# Substitutions in an antibody Fv against a DUF465 protein

The target is a DUF465 domain-containing protein from Rhodobacterales: MWRTLPMAEMMHEIADDFPEFADKLTTMREADTGFAEKLAEYDLLNKKVIEAETREKPTHHFREEALKKKRALLKDEIYTVLSA

The starting Fv, with heavy (H:) and light (L:) chains each numbered sequentially: VH: QVQLVQSGAEVKKPGSSVKVSCKASGYFSDIDPYSWVRQAPGQGLEWMGRIIPMLGTANYAQKFQGRVTITADKSTSTAYMELSSLRSEDTAVYYCARANLLYSSDAAFDYWGQGTTVTVSS VL: QSVLTQPPSASGTPGQRVTISCSGSSSNFGDSDFNWYQQLPGTAPKLLIYDNNKRPRGVPDRFSGSKSGTSASLAISGLQSEDEADYYCAADDNSSDTVVFGGGIKLTVL

All structures and binding effects here are inferred by computation, not measured.

## Trial 1

Q: How does the starting design, the first parent, respond to H:I31W, H:M54D and H:L101Q?

A: The set is predicted to diminish binding. In the parent, H:Ile31 rests against target Lys70, H:Met54 against Lys69 and Leu73, and H:Leu101 against Arg63, Ala66 and Leu67. Polar replacements may suit this helical surface poorly, but the variant has no reliable pose to check.

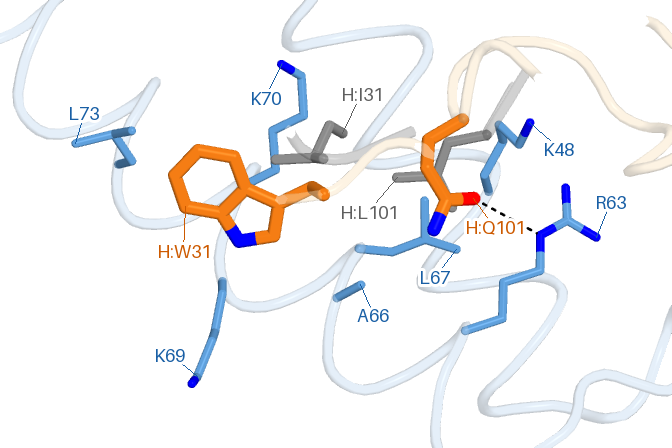
H:L101Q and H:I31W near target Arg63, Leu67 and Lys70, with old side chains gray, new ones orange and target residues blue. These views use one predicted model apiece and draw its polar contacts as dashes; the text follows the consensus of the predictions, so the two can differ.

## Trial 2

Q: What follows from H:A58E with H:L101I?

A: The pair is predicted to be damaging. H:Ala58 only grazes target Phe62, whereas H:Leu101 adds a backbone hydrogen bond with Arg63 to its packing. Isoleucine branches nearer the backbone and might fit differently, though the variant's placement is uncertain.

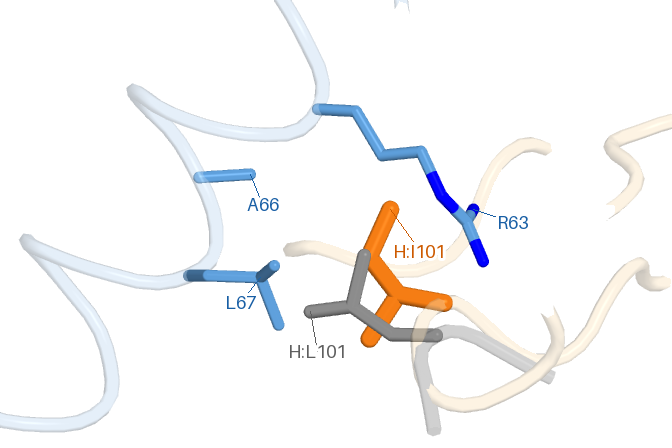
H:L101I beside target Arg63, Ala66 and Leu67.

## Trial 3

Q: How do H:I31Q, H:N59W and H:L102W fare together?

A: The variant is less likely to bind, by the model. The original residues touch target Lys70, Phe62 and the Leu44/Leu45 patch, respectively. With every heavy-chain CDR altered and no dependable pose, the cause stays open.

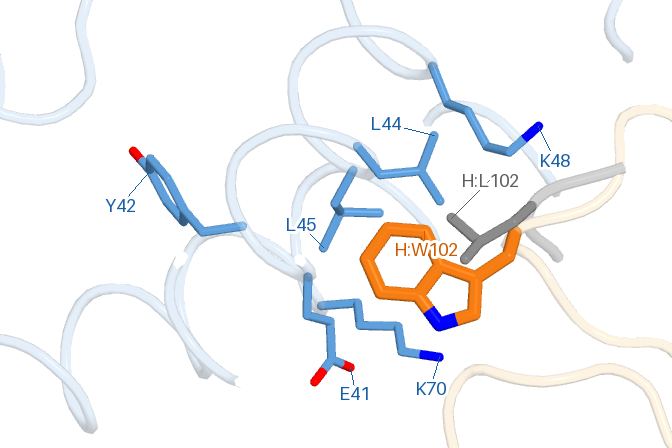
H:L102W near target Glu41, Leu44, Leu45 and Lys48.

## Trial 4

Q: What is the effect of H:L55D with L:N28Y?

A: They are predicted to diminish binding. H:Leu55 in CDR-H2 lies against target Glu65 and Lys69, while L:Asn28 has no consistent contact. Aspartate could sacrifice packing and repel Glu65, although the new geometry is unresolved.

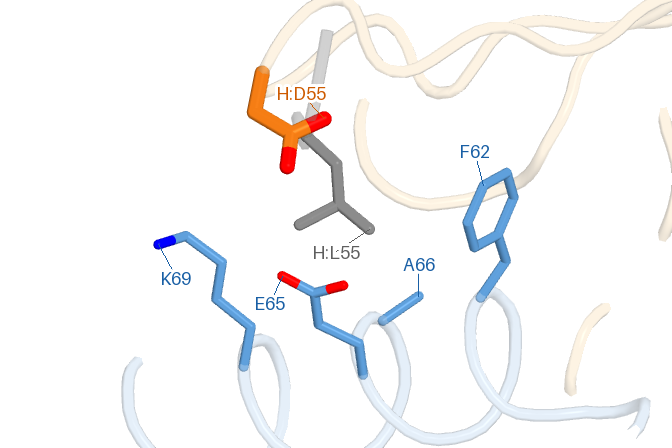
H:L55D laid onto the parent's pose, near target Glu65 and Lys69.

## Trial 5

Q: What happens with H:I31V and H:L102E?

A: The pair is predicted to be tolerated, and the parent stays. H:Val31 still meets target Lys70. H:Glu102 loses Leu45 but keeps Leu44 and the backbone hydrogen bond to Lys48. Elsewhere, a new salt bridge from H:Asp30 to target Lys70 may offset lost hydrogen bonds to Arg63 and His60.

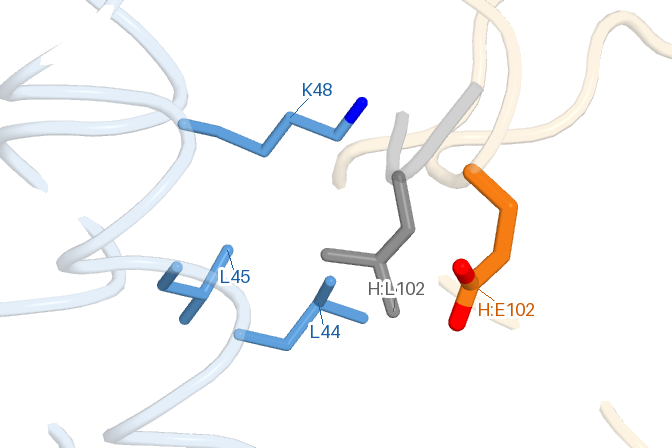
H:L102E beside target Leu44, Leu45 and Lys48.

## Trial 6

Q: How does combining H:I31Q, H:L55F and H:L101I turn out?

A: It is predicted to be damaging. All the replaced side chains lie along the target helix spanning Arg63 to Lys70. Shape may matter alongside hydrophobicity there, but the model cannot place this variant with confidence.

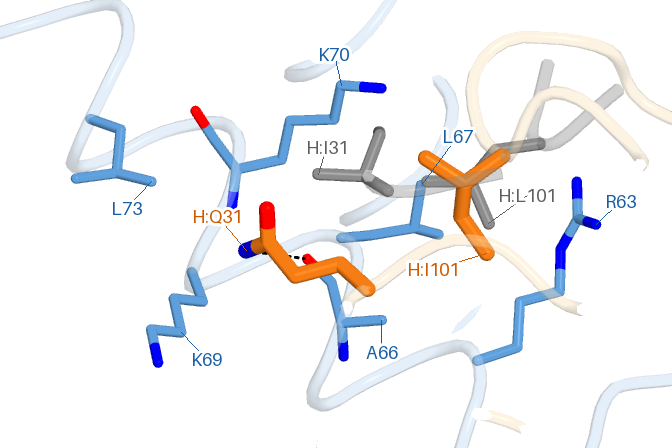
H:L101I and H:I31Q near target Arg63, Ala66, Leu67 and Lys70.

## Trial 7

Q: What do H:L102Y and L:D97N do?

A: Predicted binding is about unchanged, so neither is kept. H:Tyr102 preserves leucine's contacts and adds a hydrogen bond to target Glu41. L:Asn97, like the aspartate, only brushes target Phe62, while L:Asn94 loses its bond to His60. Position H:102 appears to accept varied chemistry.

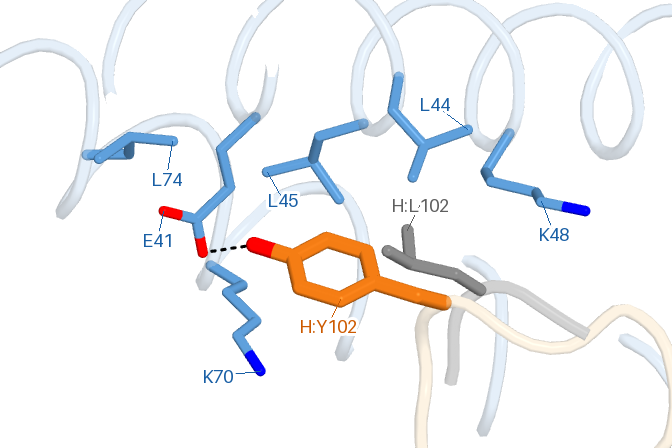
H:L102Y near target Glu41, Leu44, Leu45 and Lys48.

## Trial 8

Q: What does H:D106K do on its own?

A: This CDR-H3 substitution is predicted to diminish binding. H:Asp106 forms a salt bridge with target Arg63. No trustworthy pose emerges for lysine, but reversing the charge plausibly turns attraction into repulsion.

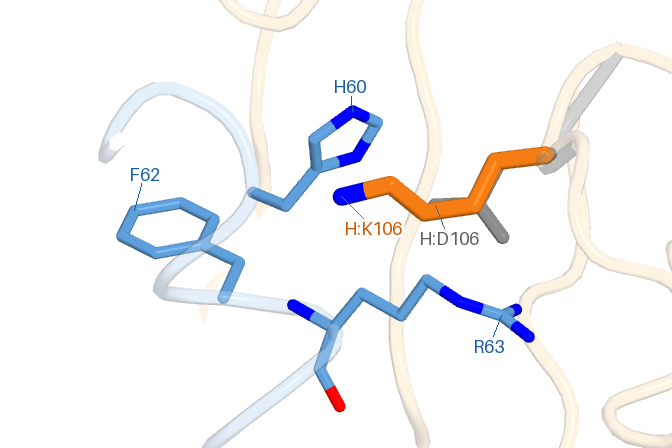
H:D106K laid onto the parent's pose, near target His60, Phe62 and Arg63.

## Trial 9

Q: What comes of H:Y27T, H:S29Y and H:D106Y?

A: By the model, binding becomes less likely. H:Tyr27 and H:Ser29 have little or no target contact, so suspicion falls on removing the charge that pairs H:Asp106 with target Arg63. The pose is uncertain, however, and the CDR-H1 substitutions may contribute.

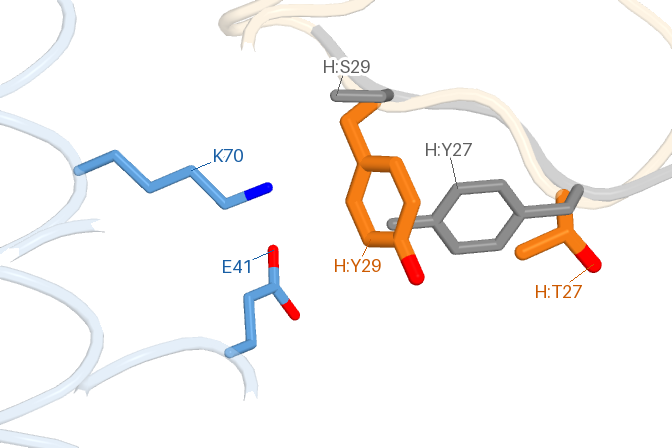
H:S29Y and H:Y27T laid onto the parent's pose, near target Glu41 and Lys70.

## Trial 10

Q: How does H:R50T in CDR-H2 fare?

A: It is predicted to boost binding greatly, and the variant becomes the parent. H:Arg50 has no stable target contact, whereas H:Thr50 sits against target Phe62. The pose shifts: H:Ile52 gains target Arg63, and H:Asp30 and H:Met54 reach Lys70, though CDR-H3 loses backbone bonds to Arg63. Removing a long, charged side chain probably lets Phe62 settle against the binder.

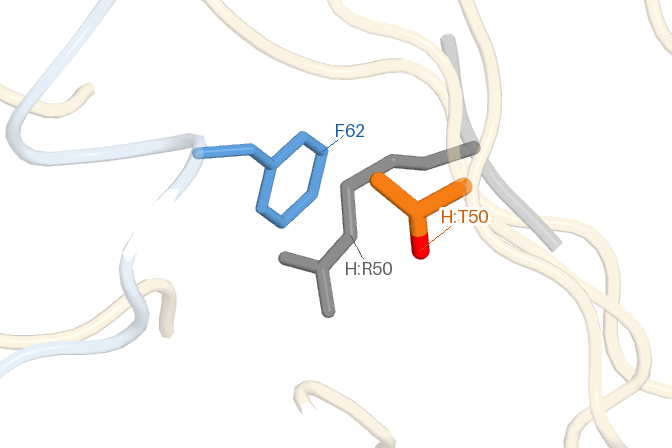
H:R50T beside target Phe62.

## Trial 11

Q: What follows from H:P33A with H:Y103K?

A: The pair is predicted to be advantageous and is carried forward. Neither position steadily touches the target before or after, so direct contacts do not explain the gain. The loops may adjust, since H:Ile31 gains target Leu67 and H:Met54 gains Ala66, while H:Thr50 loses Phe62.

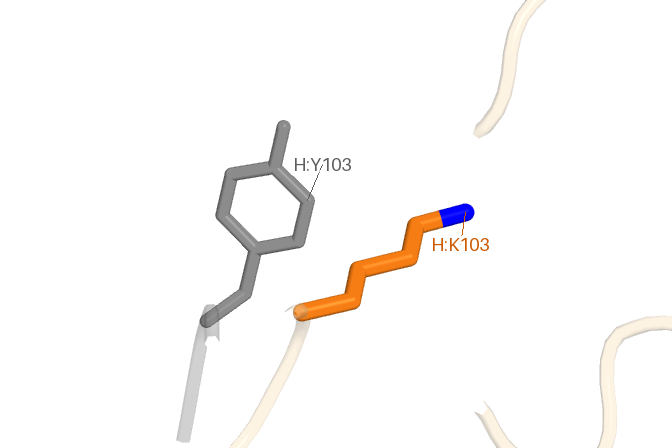
H:Y103K, with no target residue close enough to draw.

## Trial 12

Q: What is the effect of H:I31F in CDR-H1?

A: It is predicted to diminish binding sharply. Phenylalanine keeps target Leu67 and Lys70 but trades Ala66 for Leu45. H:Met54 also loses target Lys69, and H:Ser105 loses Lys57 and Thr59, suggesting that the bulky ring displaces other parts of the interface.

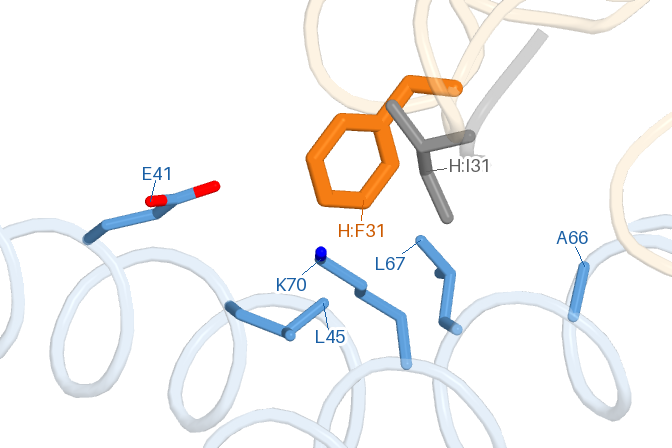
H:I31F near target Leu45, Ala66, Leu67 and Lys70.

## Trial 13

Q: What happens with H:S105Q in CDR-H3?

A: It is predicted to be tolerated, leaving the parent in place. Glutamine stays against target Lys57 and exchanges serine's backbone hydrogen bond with Thr59 for bonds to the backbone of Lys57 and Pro58. The light chain gains a salt bridge to target Arg63 and loses one to Lys57, so the trades may cancel.

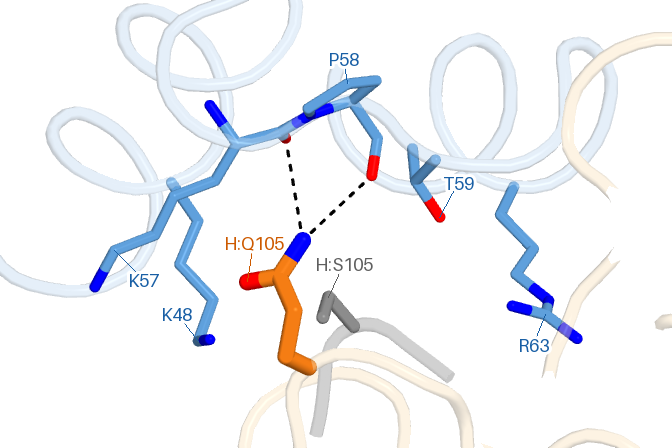
H:S105Q near target Lys57, Pro58 and Thr59.

## Trial 14

Q: How do H:D30E, L:D33W and L:T98N fare together?

A: They are predicted to be severely damaging. H:Glu30 loses aspartate's salt bridge to target Lys70. L:Trp33 replaces the bridge to target Lys57 with packing and a bond to Pro58's backbone, and L:Asn98 loses threonine's backbone bond to His60. The lost polar contacts probably matter, but no substitution is isolated.

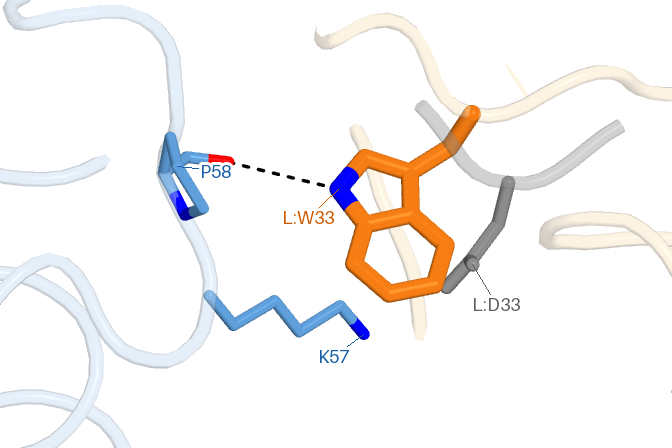
L:D33W beside target Lys57 and Pro58.

## Trial 15

Q: What does L:N94Y in CDR-L3 do?

A: The model makes this variant less likely to bind. Asparagine hydrogen-bonds to the backbone of target Pro58 and His60, while tyrosine merely lies against that loop. H:Ser105 also loses its hold there. Aromatic packing seems a poor substitute for well-placed hydrogen bonds.

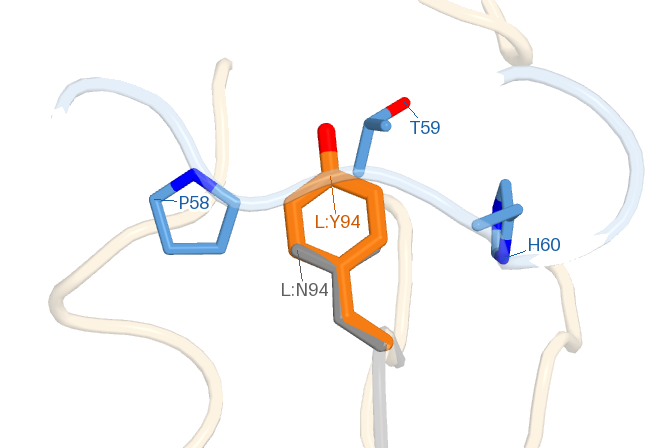
L:N94Y beside target Pro58, Thr59 and His60.

## Trial 16

Q: What comes of H:Y34I, H:L101W and H:L102E?

A: The set is predicted to boost binding and is kept. H:Trp101 gives up leucine's contacts with target Arg63 and spans Glu41, Leu44, Leu45, Lys48 and Leu67. H:Glu102 retains target Leu44 and makes a backbone bond to Lys48, while position H:34 stays out of steady contact. Tryptophan covering the leucine patch is a plausible cause, though it is never tried alone.

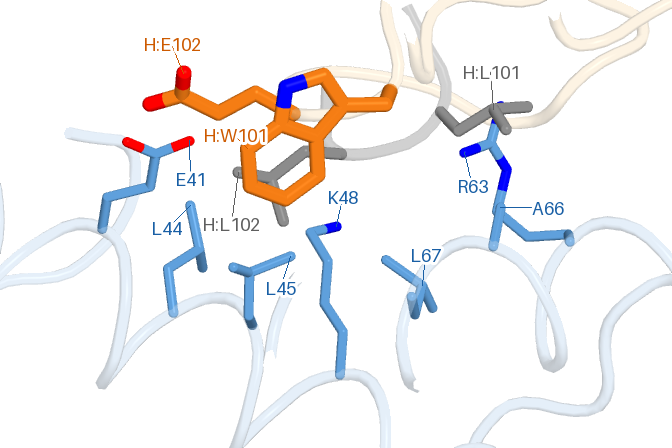
H:L101W and H:L102E near target Glu41, Leu44, Leu45, Lys48 and Leu67.

## What the predictions favor

The best design carries H:P33A, H:Y34I, H:R50T, H:L101W, H:L102E and H:Y103K, and is predicted to bind far better than the start: VH: QVQLVQSGAEVKKPGSSVKVSCKASGYFSDIDAISWVRQAPGQGLEWMGTIIPMLGTANYAQKFQGRVTITADKSTSTAYMELSSLRSEDTAVYYCARANWEKSSDAAFDYWGQGTTVTVSS VL: QSVLTQPPSASGTPGQRVTISCSGSSSNFGDSDFNWYQQLPGTAPKLLIYDNNKRPRGVPDRFSGSKSGTSASLAISGLQSEDEADYYCAADDNSSDTVVFGGGIKLTVL

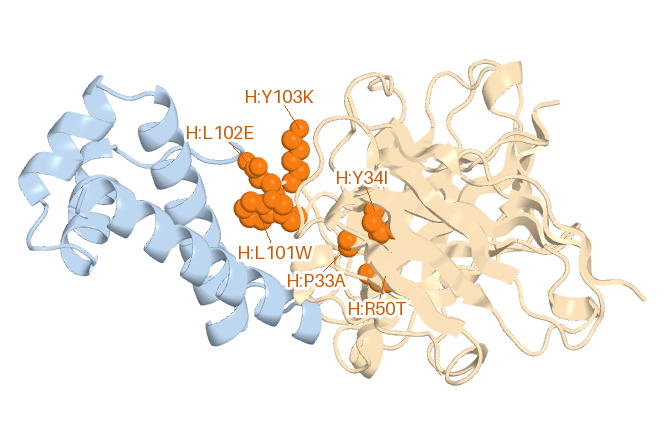
The final complex, with the target pale blue, the binder pale orange and side chains that differ from the start as orange spheres.

On the target's helices, the predictions favor fitted hydrophobic side chains. H:Ile31, H:Ile52, H:Met54 and H:Leu55 follow the face from target Phe62 to Leu73, and H:Trp101 covers Leu44, Leu45 and Leu67. Small, neutral threonine is strongly preferred to arginine at H:50, while H:102 accommodates leucine, tyrosine or glutamate.

Around that core, they favor acids facing basic residues, with H:Asp30 at target Lys70 and H:Asp106 at Arg63. Short polar side chains at L:Asp92, L:Asn94 and L:Asp97 supply hydrogen bonds along target Pro58 to His61.

The predictions argue against positive charge at H:50 or H:106, aromatic bulk at H:31, and trading the hydrogen bonds of L:Asn94 for a ring.